The binder covers a mixed surface on an ASCH domain-containing protein from Bacillales: the side of a helix, a neighbouring hydrophobic patch, and a stretch rich in basic side chains. It is a minibinder of 94 residues, and it meets this surface with its third and fourth helices and the loops that follow them.

Target sequence: MEHKMRLYDKPFQLMLAGTKTVEIRLNDEKRQAVQNGDTIQFTNLENADQSFKVEVLERVQFDSFQELLKYYDNEEIGVPEDYQLSQKLAEIYQIYSQAEELEYGAVSFRVKRIE

Starting binder sequence: MSEKEKKFEESIKELQELAEKIEKKFGKEEAKKFPKFNLLRNFMELVKSGLVSKEGFGGKSYEELLNFIFSNSFGDPDFDEDEEELDEFLKEIQ

Computed backbone of the complex, before any changes:
Amino acid sequence: MEHKMRLYDKPFQLMLAGTKTVEIRLNDEKRQAVQNGDTIQFTNLENADQSFKVEVLERVQFDSFQELLKYYDNEEIGVPEDYQLSQKLAEIYQIYSQAEELEYGAVSFRVKRIE
Amino acid sequence: MSEKEKKFEESIKELQELAEKIEKKFGKEEAKKFPKFNLLRNFMELVKSGLVSKEGFGGKSYEELLNFIFSNSFGDPDFDEDEEELDEFLKEIQ
């Protein structure tokens, strides 16, 4: 199945370049529909003419973003190498509430670019 | 109060003023539709709750904090609204 998502320019360019290989999201209803072998088309939020497609190689669920962030290296998830856990959590909680995290949990998608 | 603590407090005050300017320009309900406004507002809530503190962010200038806030490394904005009007406003007040 094909899904459509957006990325800010920085993580978009890192995934396009193959440096960022893991996407992380709240495990909301839209992300619950994403399975191994599915396709995701990512569009650059800051430049809508740019897009690429990936295949989902491995979906992993976590109870919290903290568990997810401890599981991956900064490079894999496209975060500056000098960021500490507190800075990563601050960025995540700018997007998702802790209540949403408690309700849905977090999910990661290891991906491979196909276009 | 330490120099880092004072700089952090001053930067937070400037971020609060920015949020107020955006709300005044667009109205509270319209401002909530912009992804960047939500990033700013949620960051300020994290400061209020203590998750964002001077230990992790002290010593950063207002511009450095603003770049951090708007250059989020994680992206799932399900907002369908574009930010062109907010971006133009931000340029005007810079």

All structures and binding effects here come from computation, not from measurement. Each step edits the working design, the best binder so far, and is compared with it. Edits are always in the binder, and they are dropped unless the result ranks higher.

## Step 1: Two leucines

What happens when L39F enlarges a leucine in helix 3 and L51A shrinks one in the next loop? The design ranks lower. L39 normally rests against target Y8 and Q94, and L51 against target Y93. The edited binder cannot be placed reliably, so neither edit can be singled out.

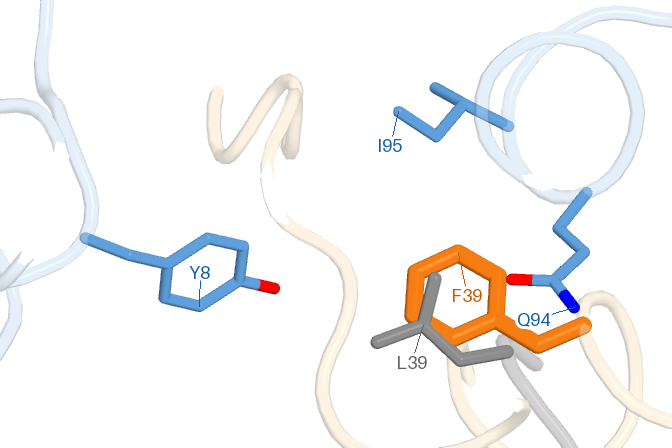
L39F beside target Y8, Q94 and I95, with the old side chain gray, the new one orange and target residues blue. Each close-up shows one of several predicted models, with close polar atoms joined by dashes; the text goes by what most predictions agree on, which may be fewer bonds.

## Step 2: Positions 39 and 72

How does L39S fare alongside the loop edit N72H? Predicted binding is reduced. N72 lies against target Y8 and I95 and hydrogen-bonds to the backbone of target E91. Histidine may not reproduce that geometry, and serine offers less nonpolar surface than leucine, but the new arrangement is uncertain.

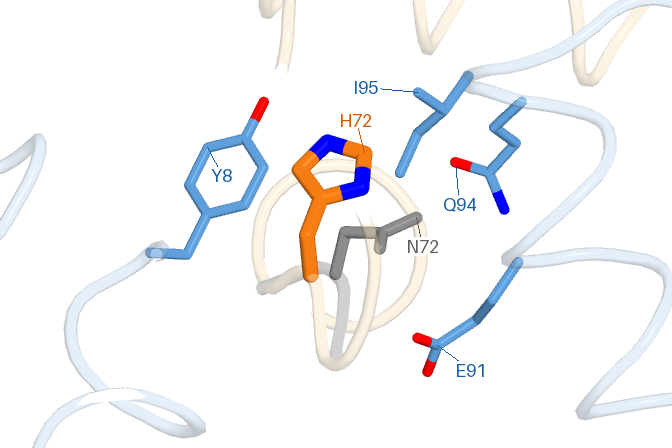
N72H with target Y8, E91, Q94 and I95.

## Step 3: Positions 57 and 71

What about two loop edits, F57S and S71M? Together they rank far worse. The F57 ring leans on target Q87, whereas S71 only grazes target E91. Losing the ring or accommodating a long methionine could be costly, though there is no dependable structure to show which.

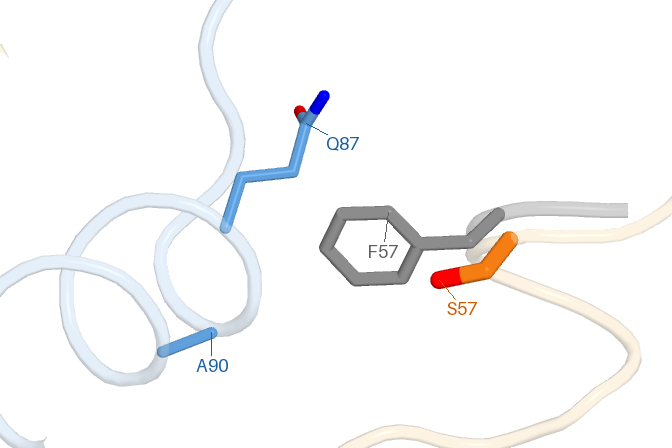
F57S near target Q87 and A90.

## Step 4: A ring and a charge

Suppose F43L removes a ring from helix 3 while D76N neutralizes a loop residue: which way does the ranking move? It moves much lower. Beforehand, F43 presses against target Q94, and D76 brushes target R25 and Y96. Lost aromatic packing is a plausible cause, but the edited complex is too uncertain to confirm it.

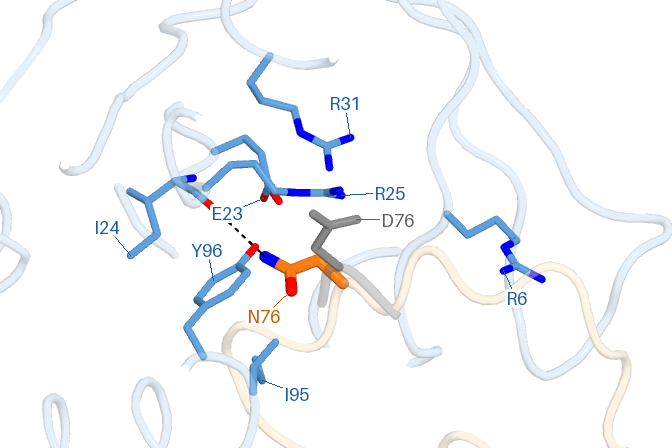
D76N among target residues including R6, R25, R31 and Y96.

## Step 5: Two new rings

What do N42H in helix 3 and the loop edit D80W bring? They are predicted to be strongly deleterious. N42 sits against target Q94 and hydrogen-bonds to its backbone, while D80 hardly meets target R6. Such a bond depends on reach and angle, which histidine may miss, although the new contacts cannot be established.

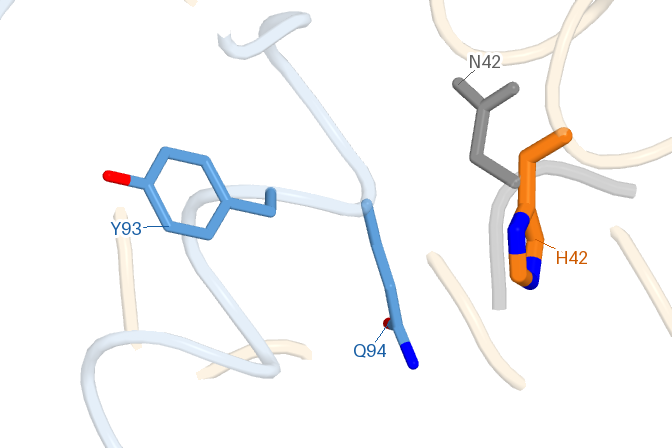
N42H beside target Y93 and Q94.

## Step 6: Position 74

Does F74L, in the loop after helix 4, make a difference? Predicted binding is essentially unchanged, and F74 stays. Both side chains contact target V79, E91 and I92. Leucine trades target I24 for I77 and K88 and adds a backbone hydrogen bond to target E91, as binder S73 loses its side-chain bond there. The gains and losses seem to cancel.

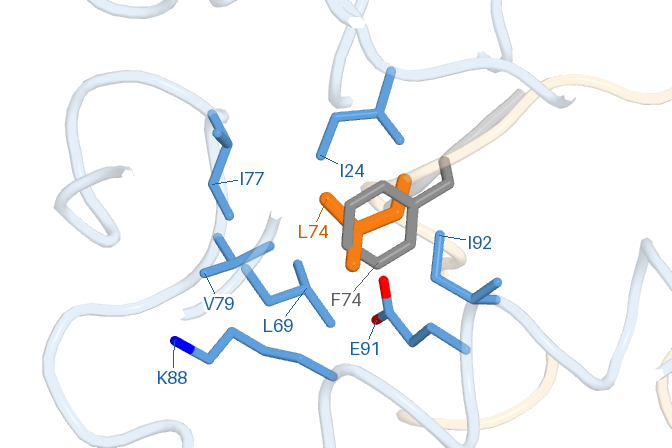
F74L amid target I24, I77, V79, K88, E91 and I92.

## Step 7: Positions 76 and 79

Further along that loop, what follows from D76P and F79T? The design ranks higher, and both edits enter the working design. Where D76 only skims the target, P76 settles against target R6, L7, Y8 and L45. Proline supplies a nonpolar ring and may also steady the loop. T79 keeps the backbone hydrogen bond that F79 makes to target R6. The contacts point toward proline, but the edits are not tested separately.

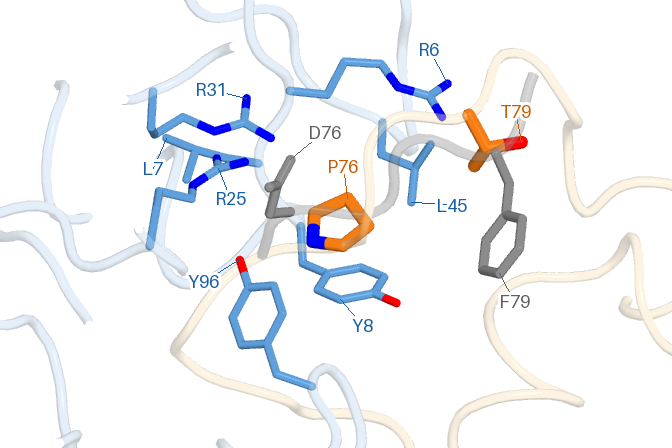
D76P and F79T with target residues including R6, L7, Y8 and L45.

## Step 8: An amide in helix 3

How does L39N do by itself? It ranks far lower. Asparagine is close to leucine in size but polar, which suggests that the spot against target Y8 and Q94 prefers a nonpolar side chain. No trustworthy placement emerges for this variant.

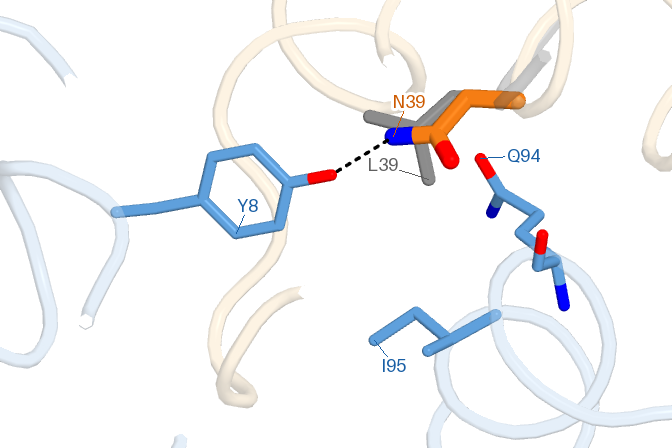
L39N next to target Y8, Q94 and I95.

## Step 9: Positions 39 and 81

And if L39N comes with the loop edit E81Y? Predicted binding is again sharply reduced. N39 still touches target Q94 but loses target Y8, and the backbone hydrogen bonds from binder positions 39 and 69 to Q94 disappear. Y81 finds no lasting partner, where E81 lightly touches target R6 and L45. Given step 8, L39N is probably enough to explain the drop.

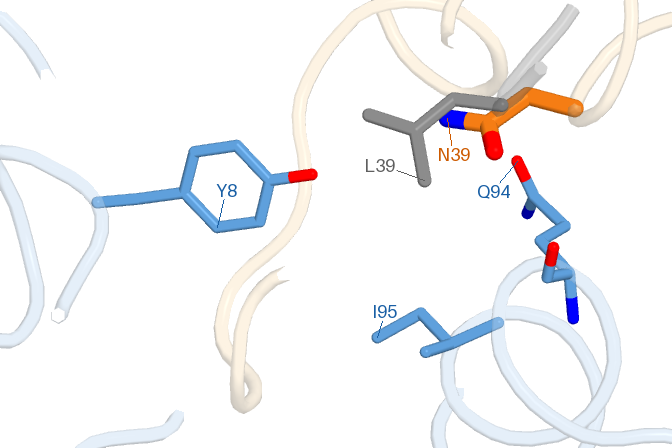
L39N in the paired variant, with target Y8, Q94 and I95.

## Step 10: A charge reversal and an amide

Where do the loop edits K54E and S71N leave the design? It ranks better, and both are carried forward. Position 54 has no consistent target contact with either charge, and position 71 just grazes target K10 and E91 before and after. The contacts do not explain the gain.

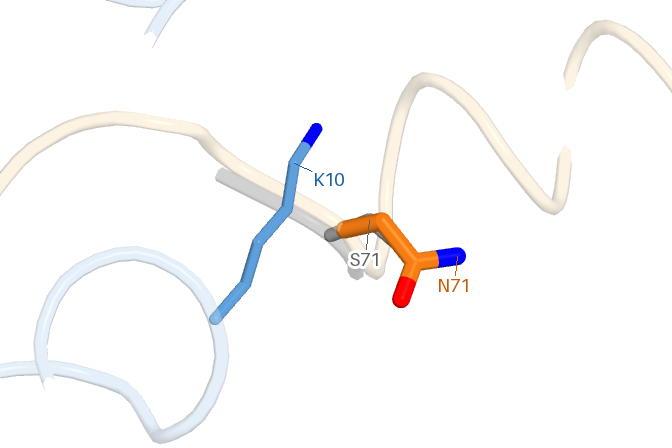
S71N near target K10.

## Step 11: Positions 51 and 78

What is the effect of L51Y with D78I, both in loops? The pair ranks much worse. L51 now makes only glancing contact with target Q98, but D78 forms salt bridges with target K30 and R31, which isoleucine cannot do. That loss is a likely contributor, though the variant's binding geometry is unresolved.

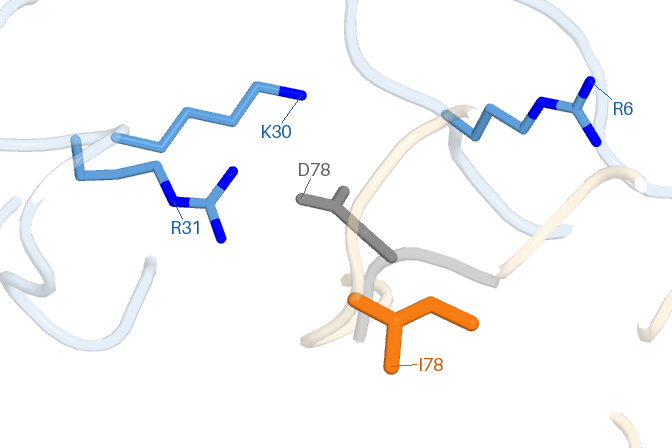
D78I with target R6, K30 and R31.

## Step 12: Arginine and glycine

How about L51R together with F68G in helix 4? Predicted binding is reduced. R51 gains packing and a hydrogen bond with target Q98, while glycine gives up the hold of F68 on target Y83, Q87, A90 and E91. The new polar contact apparently cannot repay the loss of a broad ring, and glycine may also loosen the helix.

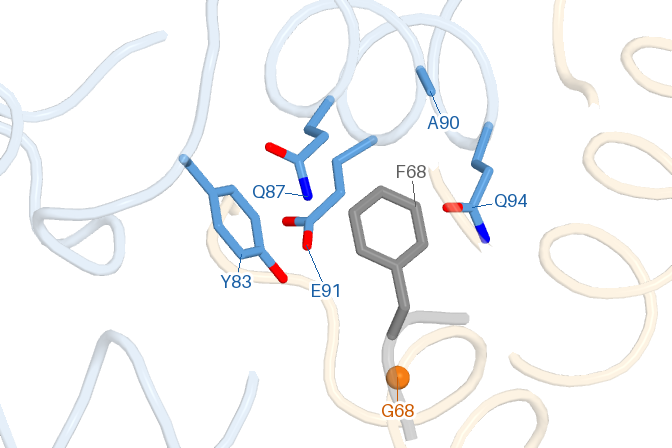
F68G facing target Y83, Q87, A90, E91 and Q94.

## Step 13: Two isoleucines

L46I in helix 3 and the loop edit F74I are both hydrophobic swaps, so how do they rank? Far lower. Position 46 keeps target Y93 but exchanges A90 for Q94, and position 74 exchanges target I77 for K88. Binder L51, V52 and G56 even gain contacts, so the size of the drop is not readily explained. Isoleucine branches close to the backbone and may fit poorly at either site.

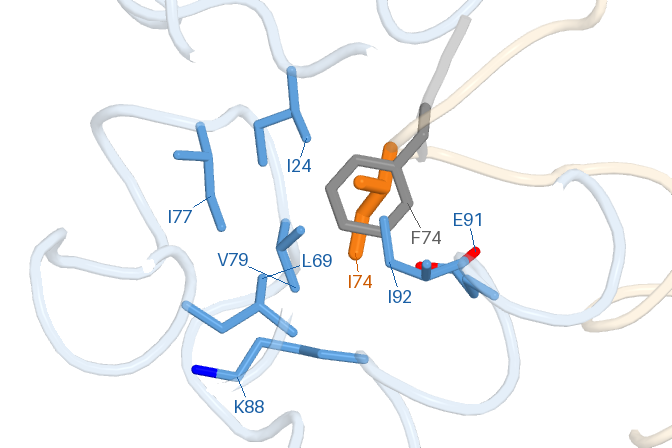
F74I amid target I24, I77, V79, K88, E91 and I92.

## Step 14: A shorter acid

What does E83D do, shortening a loop side chain by one carbon? Predicted binding is improved, and D83 joins the working design. Neither glutamate nor aspartate stays in touch with the target here, so any effect is presumably indirect, perhaps through the shape of the loop.

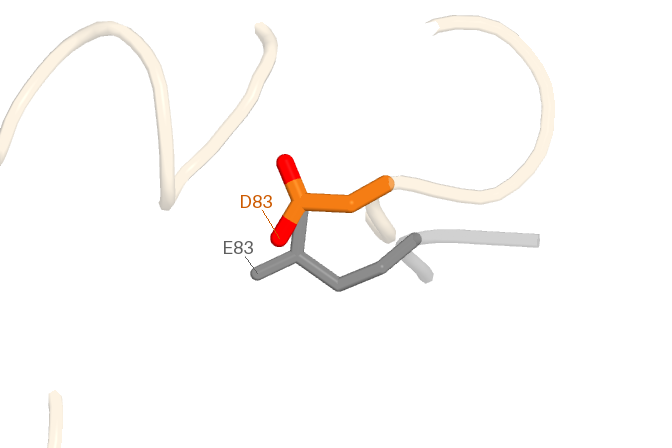
E83D, with no target residue close enough to be drawn.

## Step 15: A hydroxyl and a charge

What comes of combining F43Y and N72D? The combination is predicted to be deleterious. Y43 still meets target Q94, and D72 keeps the packing of N72 and its hydrogen bond to Q94. However, D72 loses the bond to the backbone of target E91 and puts a negative charge beside that glutamate. Binder L39 also loses its backbone bond to target Q94. Repulsion is a reasonable suspect, though tyrosine may contribute.

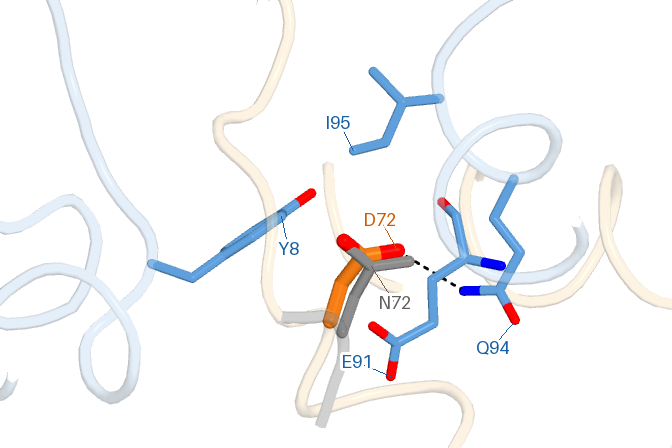
N72D beside target Y8, E91, Q94 and I95.

## Step 16: An acid in helix 4

How does F68D compare with the working design? It ranks worse. The ring spans target Y83, Q87, A90 and E91, whereas aspartate scarcely reaches Y83. Binder F57 also lets go of target Q87, and binder N72 loses its hydrogen bond to target Q94. F68 therefore seems to support neighbouring contacts as well as its own.

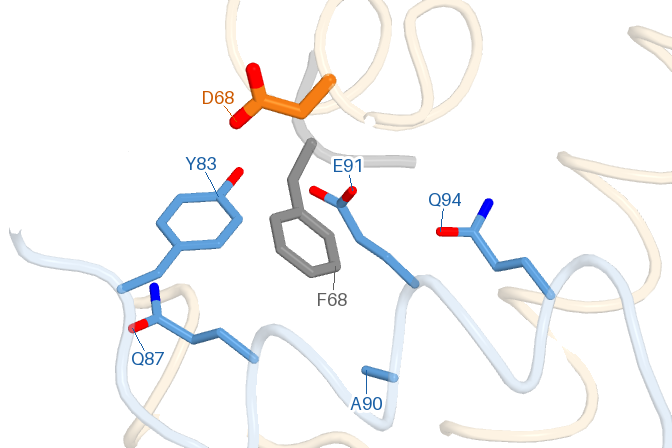
F68D facing target Y83, Q87, A90, E91 and Q94.

## Step 17: Two smaller side chains

What if L46V and S73A trim helix 3 and the loop after helix 4? The result ranks lower. V46 retains target Y93 but no longer reaches A90. A73 keeps its contact with target V79 and its backbone bond to target E91, but lacks the hydroxyl that also bonds to E91. New packing by binder L51, V52 and F74 does not appear to compensate.

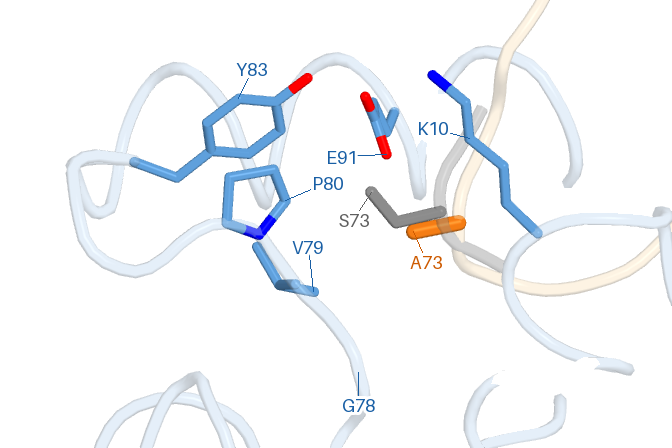
S73A with target residues including V79, Y83 and E91.

## Step 18: Positions 69 and 78

How do I69L in helix 4 and the loop edit D78Q fare? Predicted binding is greatly reduced. Position 69 loses its backbone hydrogen bond to target Q94. Neutral Q78 gives up the salt bridges to target K30 and R31 and merely brushes target Y8. Binder N72 and P76 also lose target Y8 and L7, respectively, suggesting a wider shift to which either edit could contribute.

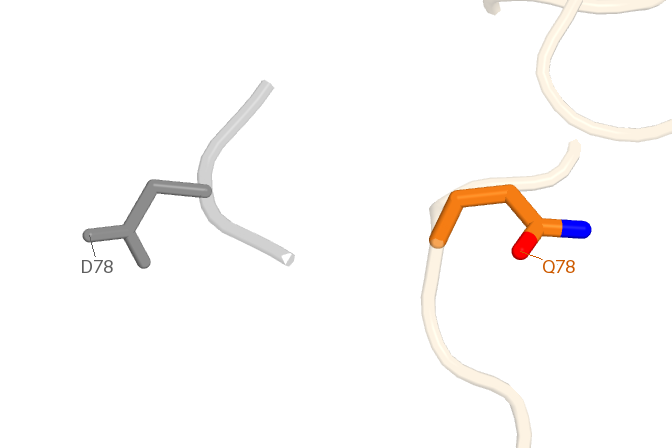
D78Q, with the old binder laid onto the new pose and no target residue near enough to be drawn.

## Step 19: Two acids in a loop

What do N72E and P76D do together? They rank worse. E72 keeps its packing but loses the hydrogen bonds to target E91 and Q94, and brings like charge close to E91. D76 gains a salt bridge with target R6 but abandons target L7, Y8 and L45. Binder P77 also loses target I95, and binder D78 its bridge to target R31. The new ion pair seems too little to offset all this.

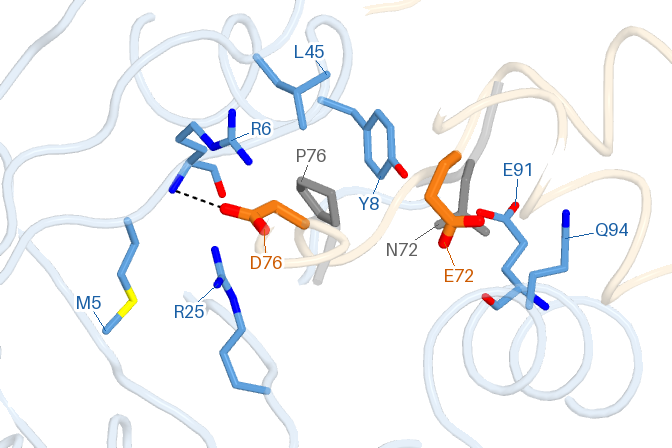
N72E and P76D with target residues including R6, Y8, L45, E91 and Q94.

## What this target wants

The best design carries K54E, S71N, D76P, F79T and E83D. It ranks far higher than the start, and its interface is predicted with confidence.

Final binder sequence: MSEKEKKFEESIKELQELAEKIEKKFGKEEAKKFPKFNLLRNFMELVKSGLVSEEGFGGKSYEELLNFIFNNSFGPPDTDEDDEELDEFLKEIQ

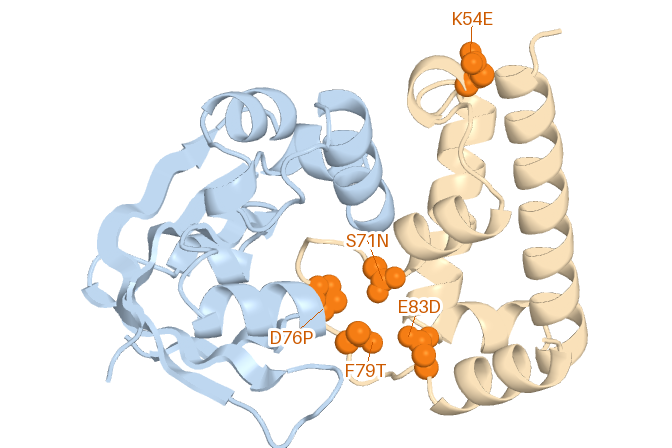
The final complex, with the target pale blue, the binder pale orange and side chains that differ from the start as orange spheres.

Along the target helix from Q87 to I95, the predictions favor hydrophobic binder side chains of particular shapes. Single edits make the clearest case for L39, against target Y8 and Q94, and for the ring of F68. Paired edits suggest keeping F43, L46, F57 and I69 too. Position 74 accepts phenylalanine or leucine against target V79 and I92.

Among these, the predictions favor small, neutral hydrogen-bonding residues: binder N42, N72 and S73, directed at target E91 and Q94. Further along the loop, they favor proline at 76 against target L7, Y8 and L45, and aspartate at 78 facing target K30 and R31. Position 79 holds target R6 through its backbone, with either side chain tried.

The predictions disfavor polar residues at binder position 39, loss of the ring at 68, acids at 72 and loss of the charge at 78, the last two on the evidence of paired edits. They also reward some loop edits with little or no target contact, so the margins of the interface are worth exploring while its central contacts stay in place.